The target is the Receptor L-domain domain-containing protein of Emiliania huxleyi, possibly a single domain of it: MQVRGNTNLASLAMPNLSDLYGYIDVHNNAKLASLTMNNLFLVDGGIISVLDNPNLASLTMPSLGGGSWWNIIVDPKPATCNVGLYTC

The starting binder is a nanobody, numbered sequentially along its chain: EVQLVESGGGLVQPGGSLRLSCTASGMVFNIKAMGWYRQAPGNQRELAATIRVGKPIYYADSVKGRFTISRDKNTVYLQMNSLKPEDTAVYYCHLLQQITPDYNEHYWGQGTQVTVSS

Modelled complex:
Amino acid sequence: MQVRGNTNLASLAMPNLSDLYGYIDVHNNAKLASLTMNNLFLVDGGIISVLDNPNLASLTMPSLGGGSWWNIIVDPKPATCNVGLYTC
Amino acid sequence: EVQLVESGGGLVQPGGSLRLSCTASGMVFNIKAMGWYRQAPGNQRELAATIRVGKPIYYADSVKGRFTISRDKNTVYLQMNSLKPEDTAVYYCHLLQQITPDYNEHYWGQGTQVTVSS
């Protein structure tokens, strides 16, 4: 899943996403202020990349439980960053 | 109030077996997941196995074929066979419970030590 280069996107929520086996890329969204995935638990063989969103104030994945092989890369780090048992 | 009580850890030789159990009590009303995390000294806590409602059972690659997770209501078990020194860790019982439609909460036991050495 890729969310790239959106000039007017202010918020993004994926409330039904629970498992990630692939790739989430949220990159270069100029006005994106809020990103939420409240039910995401399993990230197995997957990568979450949240890069170059200059106005991102909030990233929340409160149910995140992990997996065998996965990574999360967040830069710049938003002021509110809740990634379950992990840290941004 | 939620309490998770683990048992079954201990010292075992390589190739041996242990069975962990954990019972959730208190304000337990909407279990989404029960499982086991482990943490070796100097490492981050990692997901070893979990059972989620409506999802396939998950095993970490490092334990597949050797560990078997099962659940009976509020009790989760981990059968650990063919144990290796690298399985040495504190094993934590884990509960994910749905509090509202939009929010799940994590709960942890105090941990049980598993030591695999000759």

All structures and outcomes here are computed, and none has been checked by experiment.

Trial 1 makes four edits in the binder's CDR3, H94→Y, P101→E, D102→S and Y103→V, and predicted affinity falls sharply from the starting design, which serves as the reference. Y94 rests on target F41 as the histidine does, while the other three positions give up only glancing contacts with target N38, N39 and P62. Elsewhere, binder Y37, Y58 and D61 stop packing against target G65, G67 and S68, respectively. This suggests a shift in how the binder sits, though no single edit can be blamed.

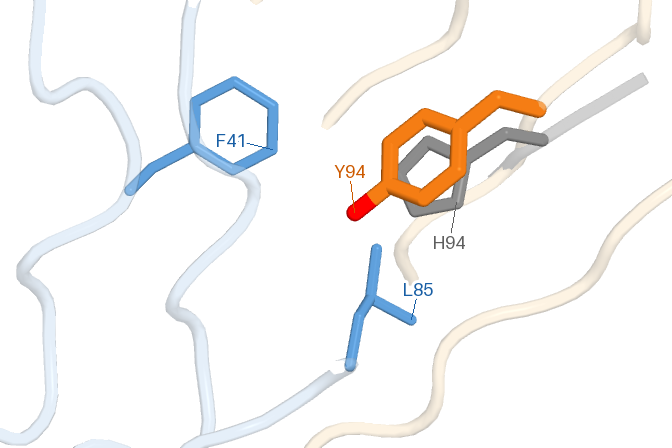
H94→Y beside target F41 and L85, with the old side chain in gray, the new one in orange and target residues in blue. Here and below, any dashes link polar atoms that lie close in one sampled model; the description keeps to bonds found in a majority of the models.

Trial 2 pairs T50→N with Y58→E in CDR2, and the calculation strongly disfavors it. In the reference, T50 packs against target F41, while Y58 lies across target L42, D44 and G67 and hydrogen-bonds to D44 and S68. The variant has no reliable pose, so its contacts are unknown. Plausibly, glutamate both removes a broad ring and brings a negative charge up to D44, while asparagine is a more polar neighbor for F41.

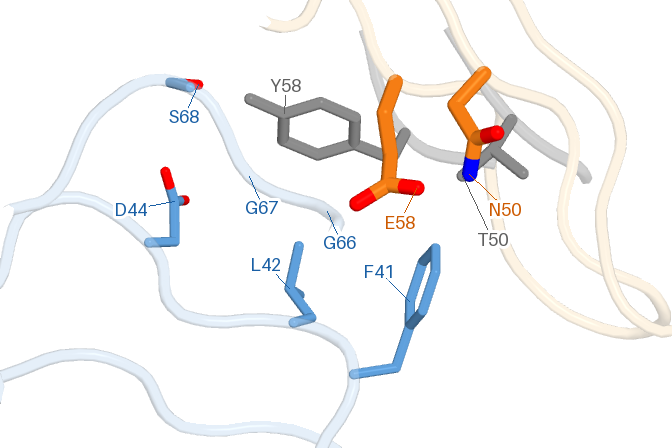
Y58→E and T50→N with target F41, L42, D44 and G66 to S68.

With T50→Y, K55→R and L96→G, trial 3 is much less likely to bind, by the model, and no dependable placement emerges. Binder T50 and L96 both touch target F41 in the reference, and K55 hydrogen-bonds to target S18. Tyrosine may crowd one side of the F41 ring while glycine leaves another bare. Arginine preserves the charge at 55, but its own effect cannot be separated.

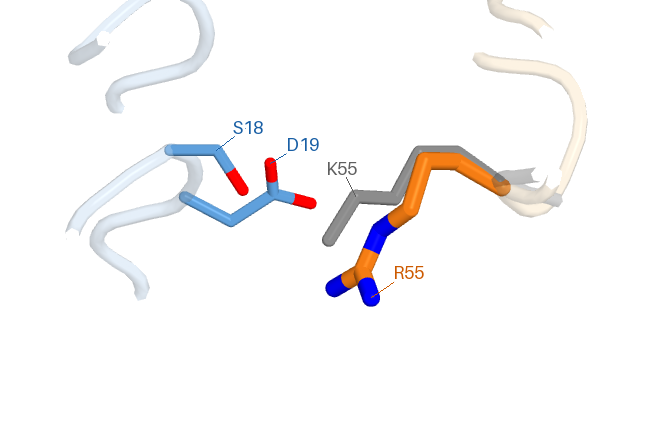
K55→R near target S18 and D19, with the variant laid onto the earlier design's pose.

Trial 4, Y58→R with N104→G, is predicted to bind far worse. Arginine could in principle pair with target D44, but the model cannot settle on a complex. The edits remove the tyrosine ring over target L42 and G67, along with the amide through which binder N104 hydrogen-bonds to target N39 and S63. Glycine may also loosen CDR3.

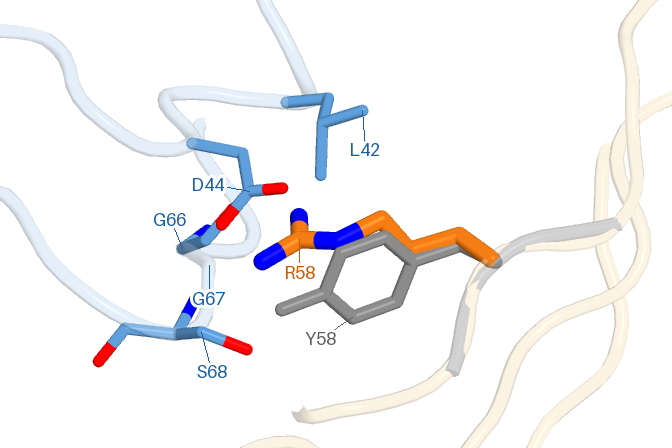
Y58→R with target L42, D44 and G66 to S68.

Trial 5 makes L96→M and N104→P in CDR3, and predicted affinity increases. M96 keeps the contact with target F41 and also reaches S63. P104 gives up the asparagine's hydrogen bonds and packs against target P62 and S63 instead. Around them, binder A33 meets F41 and binder H94 and H106 meet target L85, while binder L47 and D61 lose their packing on F41 and S68. A flexible nonpolar side chain and a loop-stiffening proline may together seat CDR3 more snugly. Both edits carry forward into the new reference.

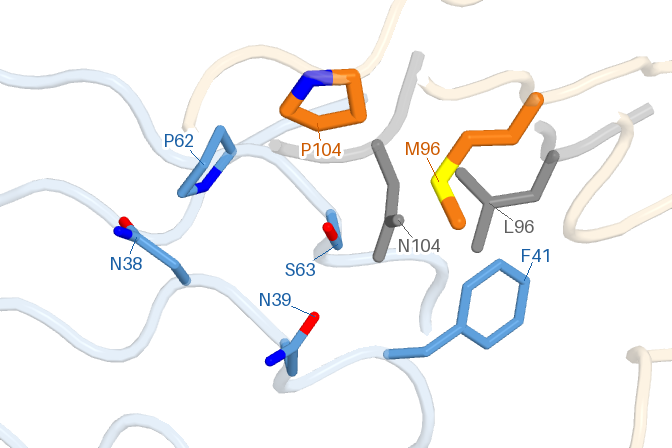
N104→P and L96→M among target N38, N39, F41, P62 and S63.

Trial 6 combines F29→S, K32→R, Y58→R and M96→Y, and is heavily disfavored by the calculation. The two CDR1 residues, 29 and 32, have no lasting contact with the target in the reference, so suspicion falls on the others. Arginine again displaces the ring at 58, and tyrosine may be too bulky for the space methionine fills between target F41 and S63. Without a trustworthy pose, this remains inference.

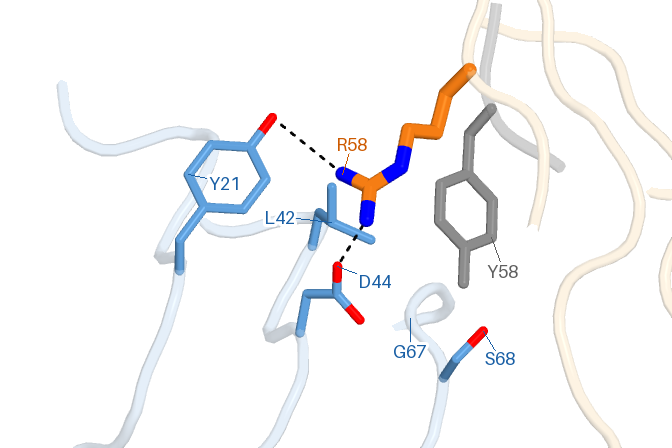
Y58→R with target Y21, L42, D44, G67 and S68.

For K55→R, Y58→R and P104→Y in trial 7, the model predicts far weaker binding and offers no credible arrangement of the pair. The edits disturb the reference's hydrogen bond to target S18, its ring over target L42 and G67, and its proline against target P62 and S63. With CDR2 and CDR3 altered together, the cost cannot be divided between them.

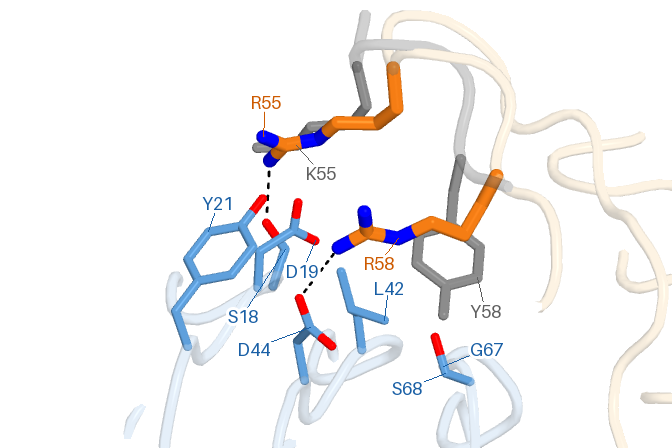
Y58→R and K55→R with target S18, D19, Y21, L42, D44, G67 and S68.

Trial 8 introduces A33→I, R52→N, Y58→F and P104→A, and predicted affinity drops steeply. In the reference, binder R52 forms a salt bridge with target D19 and packs on F41, and a short, neutral asparagine cannot supply that charge. Phenylalanine keeps a ring at 58 but has no hydroxyl for hydrogen bonding. Isoleucine adds bulk beside target F41, and alanine removes the proline's constraint. The pose is too uncertain to show which matters, but keeping a ring at 58 does not rescue this combination.

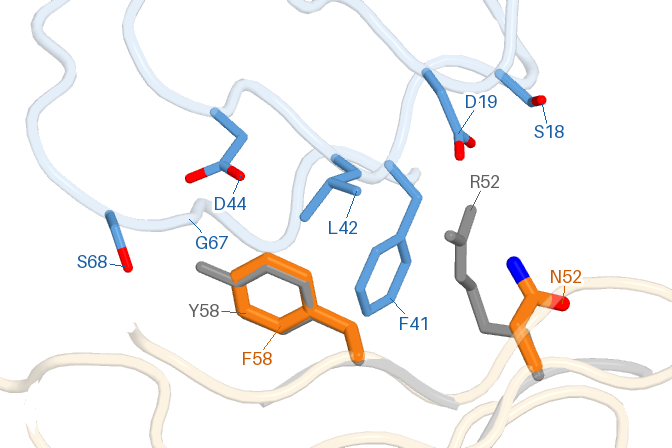
Y58→F and R52→N near target S18, D19, F41, L42, D44, G67 and S68, with the variant laid onto the earlier design's pose.

Trial 9 makes Y58→K, M96→L and P104→Y, leaving the binder much less likely to bind in the model. K58 forms a salt bridge with target D44 and still touches L42, but no longer reaches G67 or S68. L96 retains the methionine's partners. Y104 keeps target P62 and S63, adds packing on N38 and hydrogen-bonds to N39, while binder H94 loses target L85. The new polar contacts evidently fail to compensate, perhaps because lysine covers less of the target's loop than a ring does.

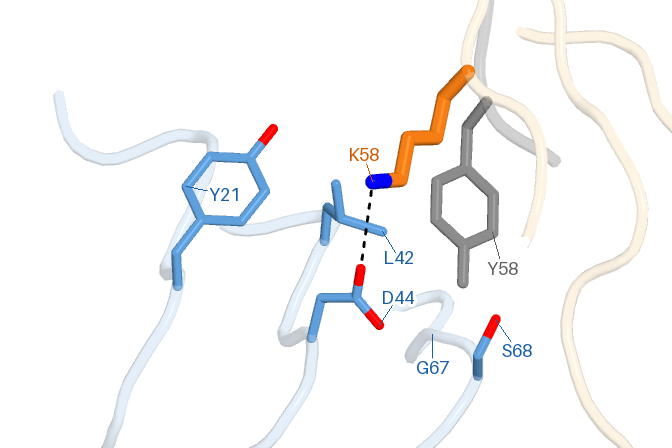
Y58→K with target Y21, L42, D44, G67 and S68.

In trial 10, K55→R, Y58→R and M96→L are strongly disfavored by the calculation, and the binder's position is unresolved. Leucine at 96 is compatible with packing on target F41, as the starting design shows, so the arginines are the likelier cause. Although target D19 and D44 are acidic, offering them arginine does not appear to replace the fit of the existing side chains.

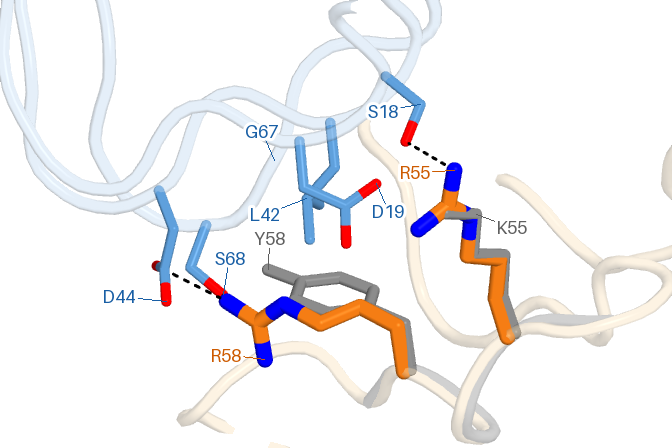
Y58→R and K55→R with target S18, D19, L42, D44, G67 and S68.

Trial 11 brings K32→N, I57→P, Y58→W and Q98→R, and the design is predicted to bind better. W58 covers target L42, D44, G67 and S68 and keeps a hydrogen bond to D44, though the tyrosine's bonds to S68 go. Tryptophan offers a wider flat surface and a ring NH, which plausibly suits a patch combining a leucine, a glycine and a carboxylate. R98 hydrogen-bonds to target N39 and S63, where glutamine has no stable contact, and binder K55 gains a salt bridge with target D19. N32 and P57 stay clear of the target, though proline may shape CDR2. No edit is isolated, and all four enter the reference.

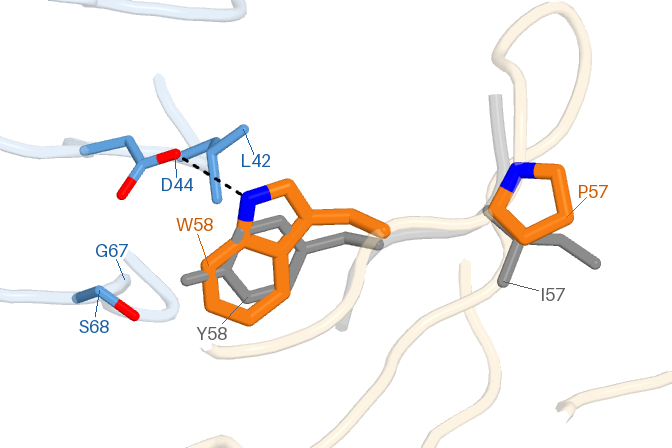
Y58→W and I57→P with target L42, D44, G67 and S68.

After Y59→G and T100→S in trial 12, predicted affinity is essentially unchanged. Neither position holds a contact with the target before or after. Binder W58 stops packing on target S68, and binder D61 comes close to the like-charged target D44, with no evident net cost. The reference stays as it is.

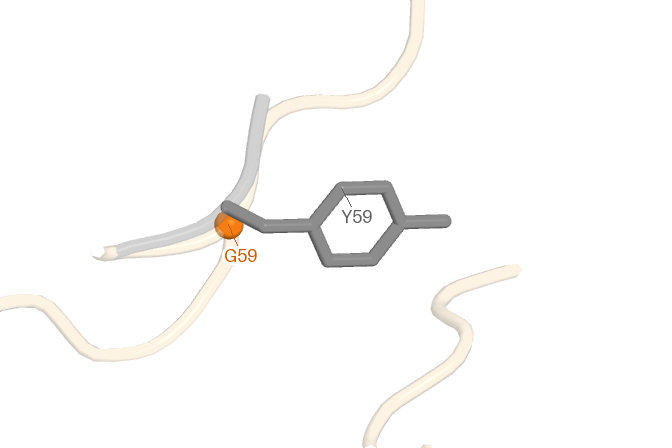
Y59→G, with no target residue close enough to be drawn.

Trial 13 tests K55→R, W58→R and D102→Y, and the model rates binding as far less likely. In the reference, binder K55 engages target S18 and D19, W58 spans the patch around target D44, and D102 hydrogen-bonds to target N38. The variant cannot be placed with confidence. Arginine at 58 has now accompanied a large predicted loss whether it replaces tyrosine or tryptophan, though always alongside other edits.

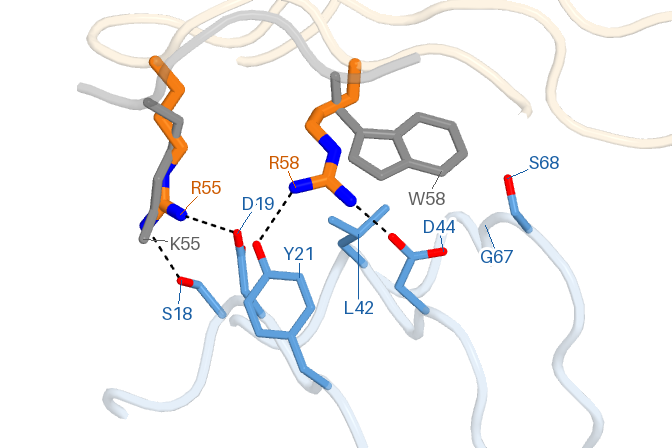
W58→R and K55→R with target S18, D19, Y21, L42, D44, G67 and S68.

Trial 14, W58→L with D102→Y, is predicted to bind much worse. L58 touches target F41 and L42 but leaves D44, G67 and S68. Y102 only grazes target N38 and P62, losing the aspartate's hydrogen bond. Binder A33 and M96 also come off F41, and H106 stops packing on target S63. Hydrophobicity alone seems insufficient at 58, since leucine has neither the reach of the ring nor its hydrogen-bond donor, but the edit at 102 may share the blame.

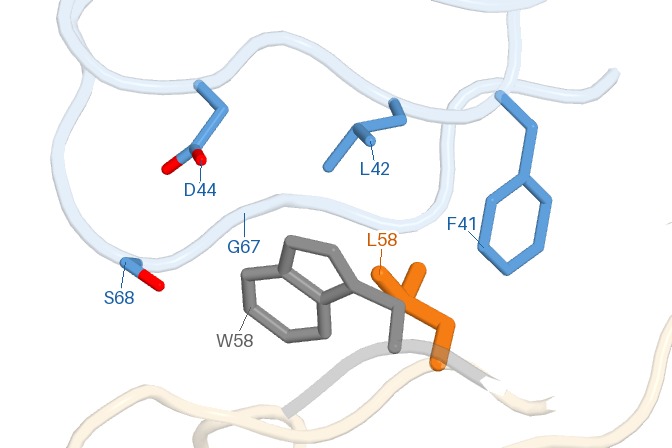
W58→L with target F41, L42, D44, G67 and S68.

A33→S, R52→L and R98→S make up trial 15, and predicted affinity decreases greatly. L52 still packs on target F41 but cannot form the salt bridge to D19. S33 barely reaches F41, and S98 loses the hydrogen bonds to target N39 and S63. The loss of the D19 pairing is a plausible cause, as in trial 8, although all three edits weaken or remove an interaction.

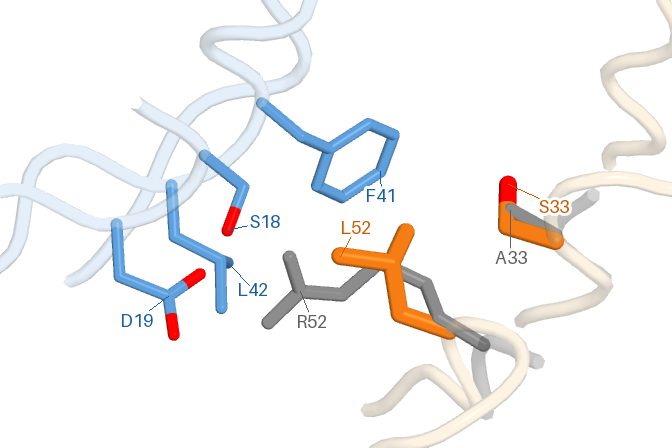
R52→L and A33→S with target S18, D19, F41 and L42.

The edits of trial 16, T50→L, W58→T and D102→E, are disfavored by a wide margin in the calculation, with no convincing pose. Threonine is probably too short to span target L42, D44 and G67 as tryptophan does. Leucine adds bulk next to target F41, and glutamate keeps the charge at 102 but lengthens the side chain that bonds to target N38. Any of these could contribute.

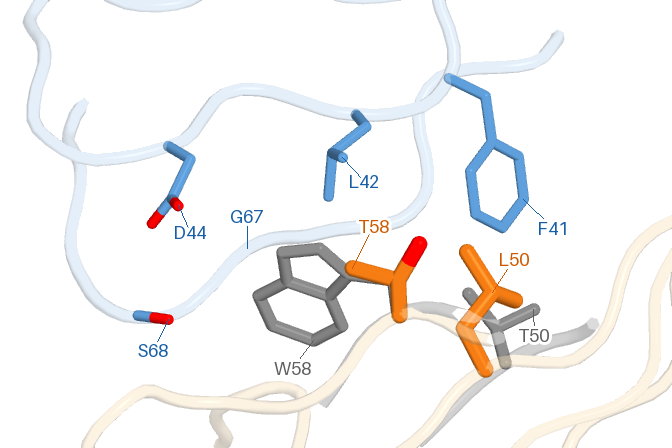
W58→T and T50→L with target F41, L42, D44, G67 and S68.

Trial 17 makes F29→S, Y59→G and R98→I, and by the model the design is more likely to bind. S29 and G59 lack steady target contacts, like the residues they replace. I98 only brushes target N39, giving up the arginine's hydrogen bonds, while binder D102 adds packing on target N38. As in trial 12, binder W58 loses its packing on target S68 and binder D61 approaches target D44. The contacts do not readily explain the gain. They do show that the bonds from 98 are dispensable here, which points toward 52 or 33 for the loss in trial 15. All three edits join the reference.

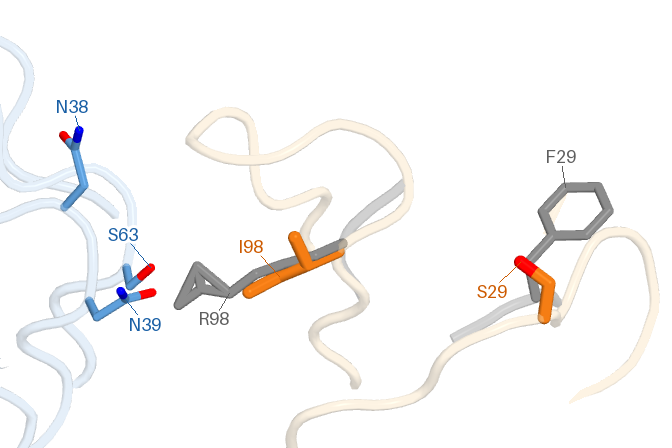
R98→I and F29→S, with target N38, N39 and S63.

Trial 18 combines D102→G and P104→Y, and predicted binding is far weaker. G102 loses the hydrogen bond and close packing with target N38. Y104 packs on target N38 and P62 and hydrogen-bonds to N39, but leaves S63. Binder H94 loses target L85, just as with tyrosine at 104 in trial 9. Adding a glycine while removing a proline may let CDR3 slip from its favored shape.

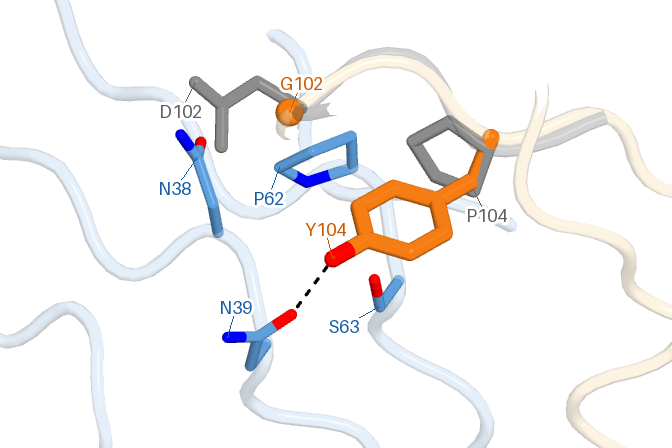
P104→Y and D102→G with target N38, N39, P62 and S63.

The best design overall comes from trial 17. It carries F29→S, K32→N, I57→P, Y58→W, Y59→G, L96→M, Q98→I and N104→P, has a confidently modelled interface, and is predicted to bind far better than the start.

Its sequence is: EVQLVESGGGLVQPGGSLRLSCTASGMVSNINAMGWYRQAPGNQRELAATIRVGKPPWGADSVKGRFTISRDKNTVYLQMNSLKPEDTAVYYCHLMQIITPDYPEHYWGQGTQVTVSS

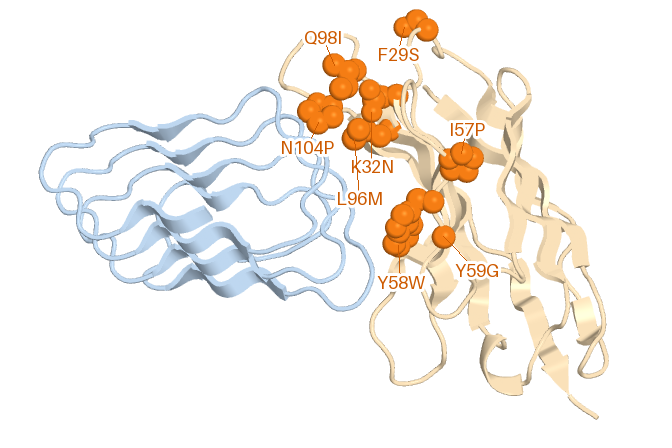
The whole final complex, with the target in pale blue, the binder in pale orange and side chains that differ from the start as orange spheres.

The predictions favor a binder that surrounds target F41, using small side chains at 33 and 50, the arm of R52, H94 and a flexible nonpolar residue such as M96. They favor a broad aromatic with a hydrogen-bond donor at 58, tryptophan or tyrosine, laid over target L42, D44 and G67. Positive R52 and K55 pair with target D19, and K55 also bonds to S18. In CDR3, the favored arrangement has D102 at target N38 and a compact P104 against P62 and S63. Binder Y37, H94, H106 and W108 gather on target L85, while Y37 and D61 hold the target's loop at G65, S68 and W69.

The predictions argue against charged or non-aromatic residues at 58, a neutral residue at 52, extra bulk around target F41, tyrosine at 104 and replacing D102. Each was tried only alongside other edits, so these are patterns rather than isolated effects. Binder positions 29, 32, 59, 98 and 100 appear more tolerant. Across the trials, the calculation tends to favor close packing over an added hydrogen bond or salt bridge that comes at its expense.